# Mutating an antibody Fv against a bacterial nucleotidyl transferase domain

The target is a bacterial polymerase nucleotidyl transferase domain-containing protein.

Target sequence: MTRQELEKKLAAFRNELRKMGVVSLAIFGSVARNESTQQSDIDLLVDFDRDVGLFYLFEIQHRLEEIIGVPKIDLIQKGALHPALKKQILSEAVNVA

Starting Fv, numbered sequentially along each chain: VH: EVQLLESGGDLIQPGGSLRLSCAASGVTISDYGMSWVRQAPGKGLEWVSIISSLGIIEYADSVKGRFTISRDNSKNTLYLQMHSLRAEDTAVYYCARYTVAGAMDVWGKGTTVTVSS VL: DIVMTQSPSFLSASVGDRVTITCRASQGIYRNLAWYQQKPGKAPKLLIQAASTLQSGVPSRFSGSGSGTEFTLTISSLQPEDFATYYCQQGSSVPITFGQGTKVEIK

Predicted starting complex, target first:
Amino acid sequence: MTRQELEKKLAAFRNELRKMGVVSLAIFGSVARNESTQQSDIDLLVDFDRDVGLFYLFEIQHRLEEIIGVPKIDLIQKGALHPALKKQILSEAVNVA
Amino acid sequence: EVQLLESGGDLIQPGGSLRLSCAASGVTISDYGMSWVRQAPGKGLEWVSIISSLGIIEYADSVKGRFTISRDNSKNTLYLQMHSLRAEDTAVYYCARYTVAGAMDVWGKGTTVTVSS
Amino acid sequence: DIVMTQSPSFLSASVGDRVTITCRASQGIYRNLAWYQQKPGKAPKLLIQAASTLQSGVPSRFSGSGSGTEFTLTISSLQPEDFATYYCQQGSSVPITFGQGTKVEIK
Repeated sequence: MTRQELEKKLAAFRNELRKMGVVSLAIFGSVARNESTQQSDIDLLVDFDRDVGLFYLFEIQHRLEEIIGVPKIDLIQKGALHPALKKQILSEAVNVA
Repeated sequence: EVQLLESGGDLIQPGGSLRLSCAASGVTISDYGMSWVRQAPGKGLEWVSIISSLGIIEYADSVKGRFTISRDNSKNTLYLQMHSLRAEDTAVYYCARYTVAGAMDVWGKGTTVTVSS
Repeated sequence: DIVMTQSPSFLSASVGDRVTITCRASQGIYRNLAWYQQKPGKAPKLLIQAASTLQSGVPSRFSGSGSGTEFTLTISSLQPEDFATYYCQQGSSVPITFGQGTKVEIK
């Protein structure tokens, strides 16, 4: 899946994502750099309008897999980024919702 | 009012098996993450297992391969099947409901498991 | 595994005292920290989630603060019913972990 295809799918569900509490959703990693293969994971960075723990993150991850039509995504909260990687990830992230 | 009620705790010999139940009322447990947490006599709280609303399951390393969490949505009941019990599994076992923020806002009264020869 | 370390492990205090309990995470957990109160023979009771959000029915003398790795539970004026053991818990990653507990005893 290309970055542009992913962006279009996520944009089409903006209102639903907002209702689930998603404030921002960005792609990073190989898809954001246009280096993805069919085996590449989709890496998503999320921010919420409230404090979210691991359980709700699993629910959002599952719903995004359905919306995008892929078996697996890696969903990471912006506030949970490892400090050593935070600057790099944020610099390459592309907002999609 | 949301209530959780554990049952199935017993005195059992090492290597034995038990099945714990957590009957829920006032809530549909399939809408939430549910957990088992245990507390050995005089000790702190130890997380045992979680099942998410989507059926994602995780275990503490100390019980992995020996314990199985499950739920029966038609009975609104959470289970913990325990095998190969050891003395260190002796504890009060609580079931609990997770919040969105990853806290446990509803707890049962606990059921006591004693593993002793 | 994220290790949660509470300080102190024991605390002796009088009614009316201001009590502060700290909890330190071995790595960042953002604000995904909860505080529980447990009395002997009872299940834990959630006091605070998301570091500072007071649960319904919990007295306003309880407050929480912190983010990242350092968190504090404060009881502004200790009451007789507050003598209990307090636990912090991170909800950021598996395995879910608790602090070792802080027992608050009457002086």

Nothing here is measured; every structure and effect on binding is a prediction.

## Variant 1

VH Asp31Phe and Ala101Tyr are combined with VL Arg31Gly and Val94Leu. Ala101 packs against target Asp51, Arg31 forms a salt bridge with it, Val94 rests on target Leu54, and Asp31 has no steady partner. The variant is predicted to bind worse than the starting template. No reliable pose emerges, though losing the salt bridge plausibly contributes.

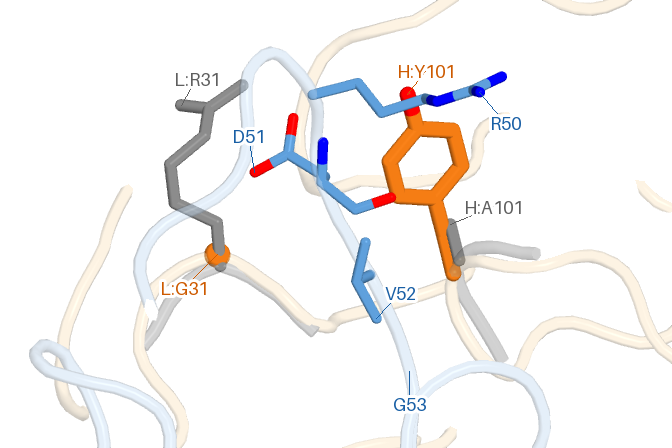
VH Ala101Tyr and VL Arg31Gly overlaid on the template pose near target Asp51, with old side chains gray, new ones orange and target residues blue. The close-ups each come from a single predicted structure, whose polar contacts are dashed; the text goes by what most predictions agree on, which may be fewer bonds.

## Variant 2

VH Tyr32His and Gly102Leu accompany VL Asn32Ser. Tyr32 makes no lasting contact, Gly102 grazes target Gly53, and Asn32 hydrogen-bonds to the backbone of target Val52. The modelled interaction gets weaker. Its geometry is uncertain, but leucine may crowd the interface, or serine may fall short of that backbone.

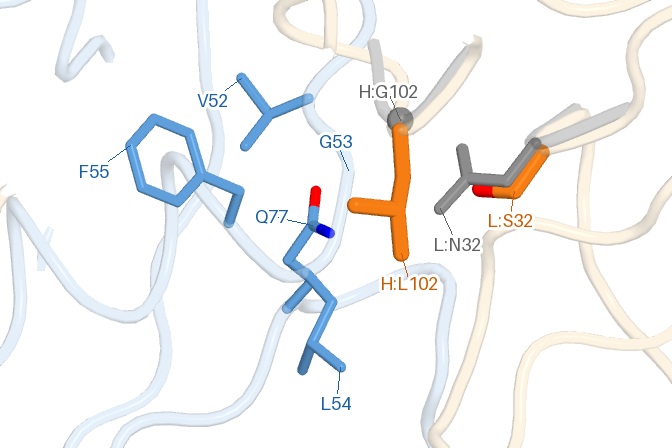
VL Asn32Ser and VH Gly102Leu overlaid on the template pose near target Val52, Gly53 and Phe55.

## Variant 3

VH Val100Ala shortens a CDR-H3 residue that packs against target Val52 and Tyr56 and shares a backbone hydrogen bond with target Gly53. It comes out behind in the prediction, without a dependable pose. Alanine can still make backbone bonds, so lost hydrophobic bulk is the likelier cause.

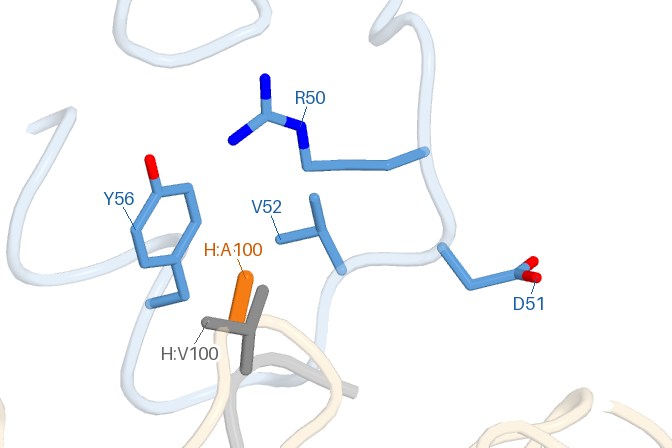
VH Val100Ala beside target Val52 and Tyr56.

## Variant 4

VL Tyr30Leu replaces a ring lying against target Gly79. Predicted binding is essentially unchanged, and the template stays. Leucine touches target Gln77, Gly79 and Ala80, while VH Tyr98 picks up target Phe55. Aliphatic packing apparently serves as well as a ring here.

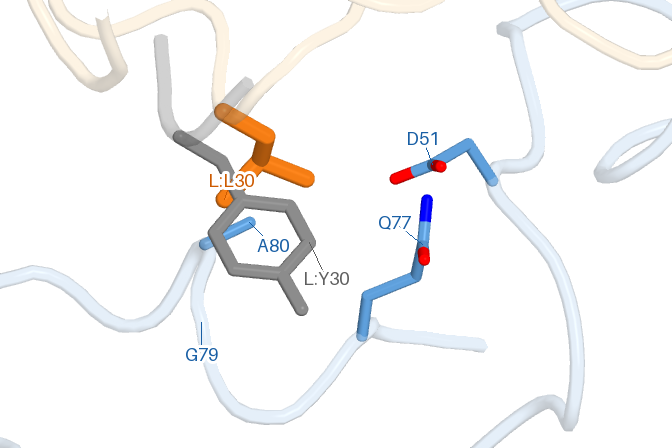
VL Tyr30Leu beside target Gln77, Gly79 and Ala80.

## Variant 5

VH Gly33Tyr, Leu54Gly and Gly102Asn come with VL Tyr30Arg. Gly33 has no regular contact, Leu54 lies against target Glu59 and His62, Gly102 skims target Gly53, and Tyr30 covers target Gly79. This is a poorer predicted binder. With no trustworthy pose, crowding at the former glycines and lost packing are both possible explanations.

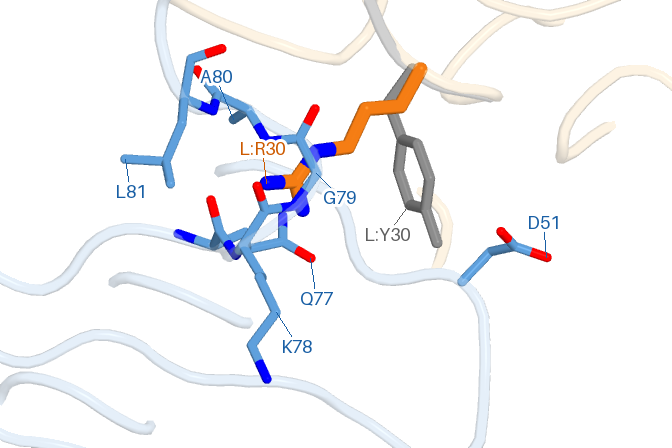
VL Tyr30Arg overlaid on the template pose near target Gln77, Gly79 and Ala80.

## Variant 6

VH Leu54Met and Val100Pro join VL Gly91Ser. Leu54 contacts target Glu59 and His62, Val100 sits on target Val52 and Tyr56, and Gly91 bonds backbone to backbone with target Leu54. The prediction comes out about level, so the template is kept.

Met54 retains only Glu59, Pro100 keeps Tyr56 and the bond to target Gly53, and Ser91 merely brushes the target. VL Asn32 loses its hydrogen bond, but VH Ser52 and Ser53 gain bonds to Glu59, and VH Ala101 one to target Asp51. Gains and losses may cancel.

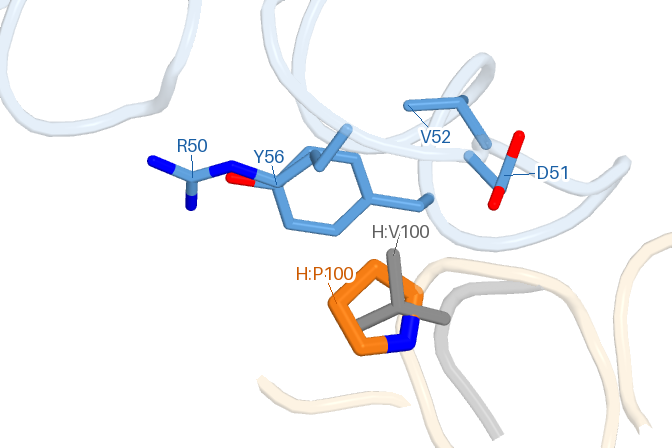
VH Val100Pro beside target Val52 and Tyr56.

## Variant 7

VH Ser53Pro and Val100Ile are paired with VL Gly91Ser. Ser53 hydrogen-bonds to target Glu59, Val100 packs against target Val52 and Tyr56, and Gly91 bonds to the backbone of target Leu54. The combination is expected to enhance affinity and becomes the template.

Ile100 keeps valine's contacts and adds target Arg50, while Ser91 preserves the backbone bond. Pro53 packs against Glu59, which now accepts hydrogen bonds from VH Ser52 and the VH Leu54 backbone. Fuller packing and a stiffer CDR-H2 could both help, but the credit cannot be divided.

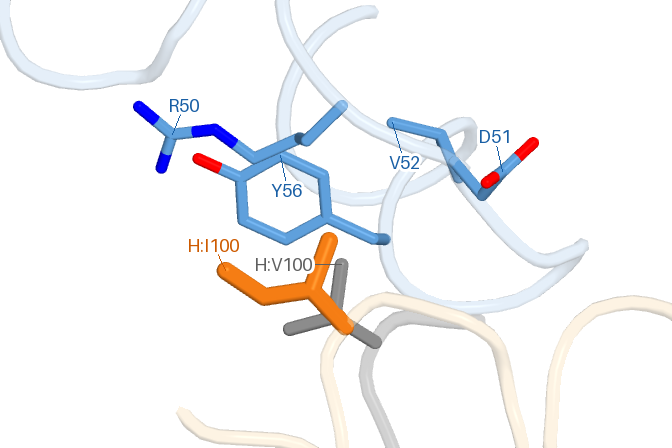
VH Val100Ile beside target Arg50, Val52 and Tyr56.

## Variant 8

VH Gly102Thr adds a side chain where glycine just reaches target Gly53. The modelled interaction weakens. Threonine presses on target Leu54 and Phe55, and the pose shifts. New contacts appear, including a salt bridge from VH Glu58 to target Lys72, but VH Ser52 and Pro53 leave target Glu59. The added bulk seems to displace CDR-H2 from a more valuable grip.

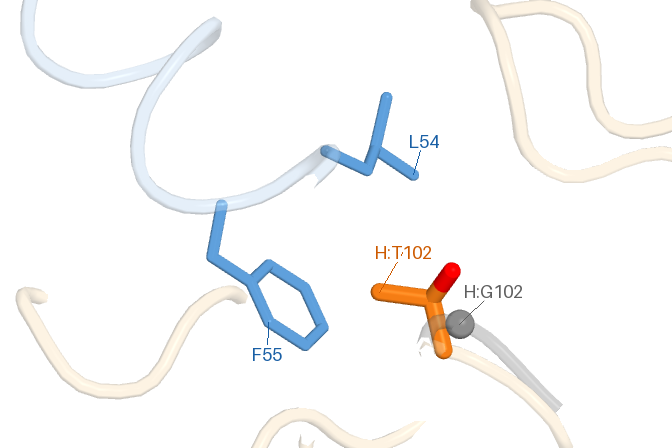
VH Gly102Thr beside target Leu54 and Phe55, with the template overlaid on the new pose.

## Variant 9

This variant carries VH Glu58Met and Ile100Leu plus VL Asn32Tyr. Glu58 leans on target Phe55, Ile100 on target Arg50, Val52 and Tyr56, and Asn32 now only skirts target Val52 and Gly53. It is predicted to bind much worse. No convincing pose is found; leucine's different branching or tyrosine's size may fit this loop badly.

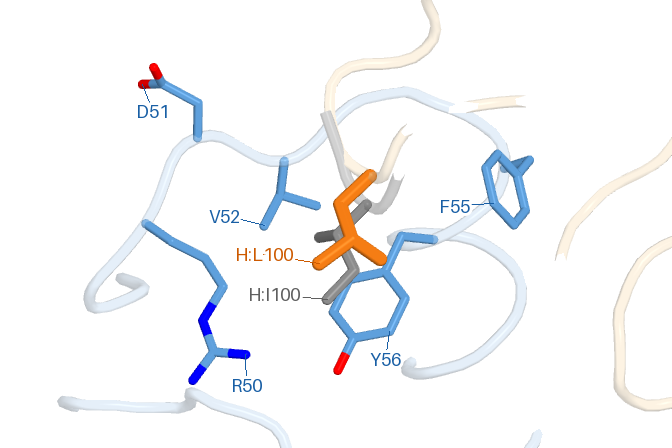
VH Ile100Leu beside target Arg50, Val52 and Tyr56.

## Variant 10

VH Ser52Thr adds a methyl group to a residue that packs against and hydrogen-bonds to target Glu59. It comes out ahead in the prediction and is carried forward. Threonine keeps both interactions and reaches target Phe55, as does VH Tyr98. The methyl probably supplies hydrophobic contact while the hydroxyl continues to satisfy the carboxylate.

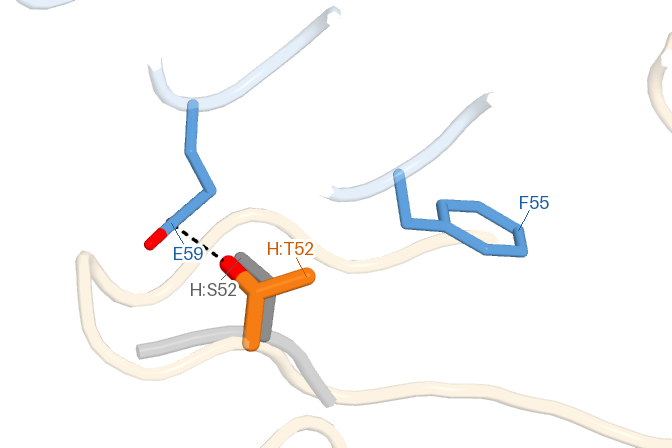
VH Ser52Thr beside target Phe55 and Glu59.

## Variant 11

VH Ile29Leu, Leu54Met and Tyr98Glu arrive with VL Val94Ala. Ile29 has no stable target contact, Leu54 packs on target Glu59 and bonds to it through the backbone, and Tyr98 and Val94 touch target Phe55. The result is a better predicted binder and the new template.

Met54 keeps the bond and extends along the helix to target His62 and Arg63. Leu29 stays uninvolved, and Glu98 and Ala94 make only glancing contact. Methionine's reach may explain the gain, but it is not isolated, and variant 6 showed no such reach.

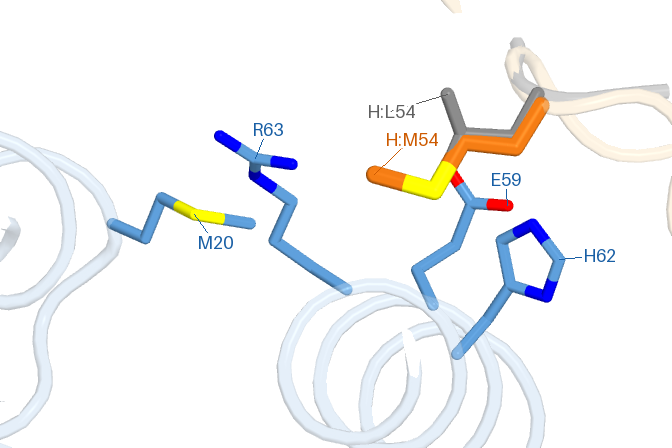
VH Leu54Met beside target Glu59, His62 and Arg63.

## Variant 12

VH Ala101Val is tested with VL Ser92Asp and Ser93Asp. Ala101 sits against target Asp51, and both serines lightly touch target Leu54. The modelled interaction gets far weaker. The pose moves although these positions keep their partners, so the contacts offer no clear explanation. Two carboxylates beside a leucine may be costly.

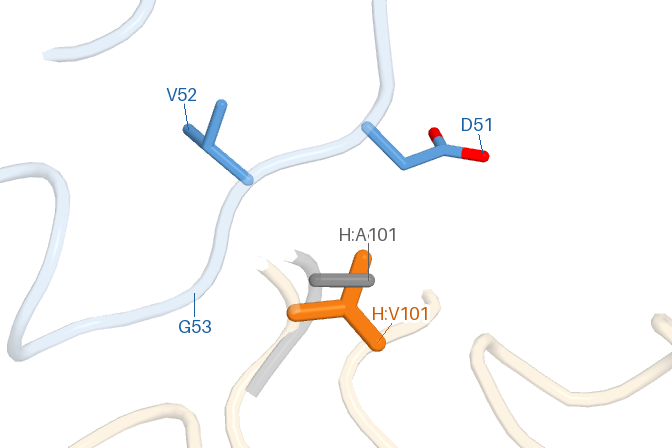
VH Ala101Val beside target Asp51, Val52 and Gly53.

## Variant 13

VL Arg31Asp reverses the charge of the residue salt-bridged to target Asp51. This is expected to reduce affinity sharply. The new aspartate finds no steady partner, presumably because repulsion has replaced attraction.

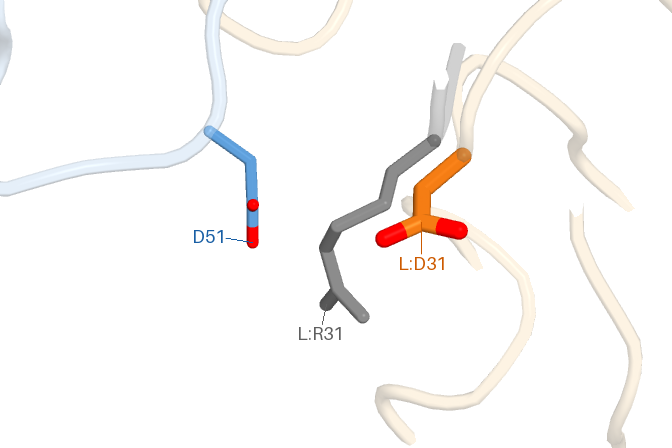
VL Arg31Asp beside target Asp51.

## Variant 14

VH Met54Thr and Ala101Phe go with VL Arg31Asn. Met54 spans target Glu59, His62 and Arg63, while Ala101 and Arg31 both engage target Asp51. The variant falls far behind in the prediction.

Thr54 hydrogen-bonds to Glu59 and His62 but misses Arg63. Phe101 lies on target Arg50 instead of Asp51, Asn31 makes no salt bridge, and VH Ile100 and VL Ala50 lose packing on the same loop. The new hydrogen bonds apparently cannot offset these losses.

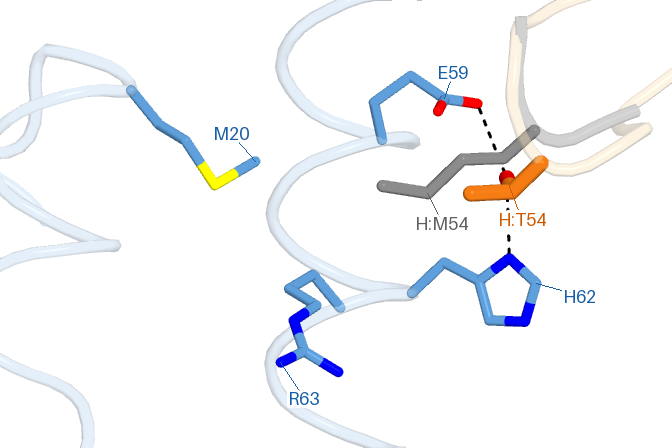
VH Met54Thr beside target Glu59, His62 and Arg63.

## Variant 15

VH Gly102Leu, now alone, enlarges the residue grazing target Gly53. It is a much poorer predicted binder, with no credible pose. Like threonine and asparagine earlier, leucine probably needs more room than this position offers.

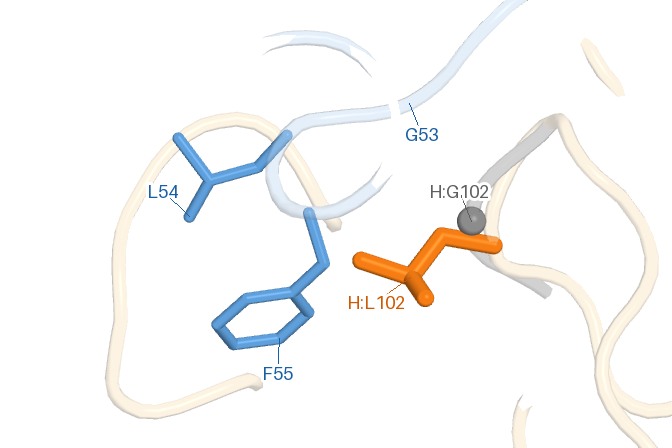
VH Gly102Leu beside target Gly53, Leu54 and Phe55.

## Variant 16

The mutations are VL Tyr30Gln, Ser91Tyr, Ser92Asp and Ala94Asn. Tyr30 covers target Gly79 and Ala80, Ser91 bonds to the backbone of target Leu54, and Ser92 and Ala94 brush that leucine. Predicted binding is far worse.

Gln30 keeps the packing and bonds to the Ala80 backbone, and VH Ala101 gains a backbone bond to target Gly53. However, positions 91, 92 and 94 make only marginal contact, and both the Leu54 bond and the VL Arg31 salt bridge disappear, which likely outweighs the gains.

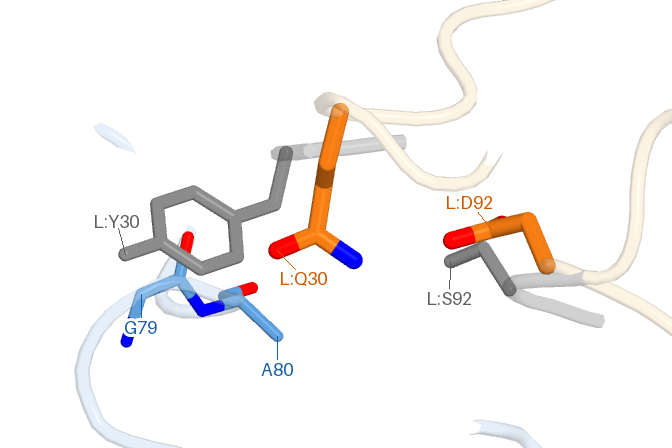
VL Tyr30Gln and Ser92Asp, shown with target Gly79 and Ala80.

## The final design and what the target wants

The best design is variant 11, predicted to bind far better than the start, with a confidently modelled interface. It carries VH Ile29Leu, Ser52Thr, Ser53Pro, Leu54Met, Tyr98Glu and Val100Ile, plus VL Gly91Ser and Val94Ala.

Final sequence: VH: EVQLLESGGDLIQPGGSLRLSCAASGVTLSDYGMSWVRQAPGKGLEWVSIITPMGIIEYADSVKGRFTISRDNSKNTLYLQMHSLRAEDTAVYYCARETIAGAMDVWGKGTTVTVSS VL: DIVMTQSPSFLSASVGDRVTITCRASQGIYRNLAWYQQKPGKAPKLLIQAASTLQSGVPSRFSGSGSGTEFTLTISSLQPEDFATYYCQQSSSAPITFGQGTKVEIK

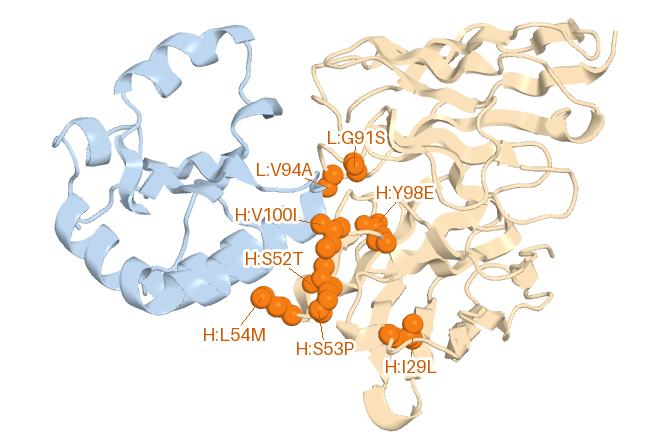
The final complex, with the target pale blue, the Fv pale orange and side chains that differ from the start as orange spheres.

On the target's Arg50–Gly53 loop, the predictions favor arginine at VL 31 to pair with Asp51, a branched hydrophobe such as isoleucine at VH 100, and glycine at VH 102. Alanine at VH 101, asparagine at VL 32 and a small residue at VL 91 also look worth keeping, though none was mutated alone.

Along the adjoining helix, they favor threonine at VH 52 to hydrogen-bond with target Glu59, with proline and methionine at VH 53 and 54 supported only in combination. VH Trp47, Ile50 and Glu58 and VL Ile96 surround target Phe55, and VH Ile56 covers target Phe58. VL 30 accepts tyrosine or leucine.

The predictions argue against adding bulk at VH 102, trimming VH 100 to alanine, removing the positive charge at VL 31 and, less certainly, placing acids in CDR-L3.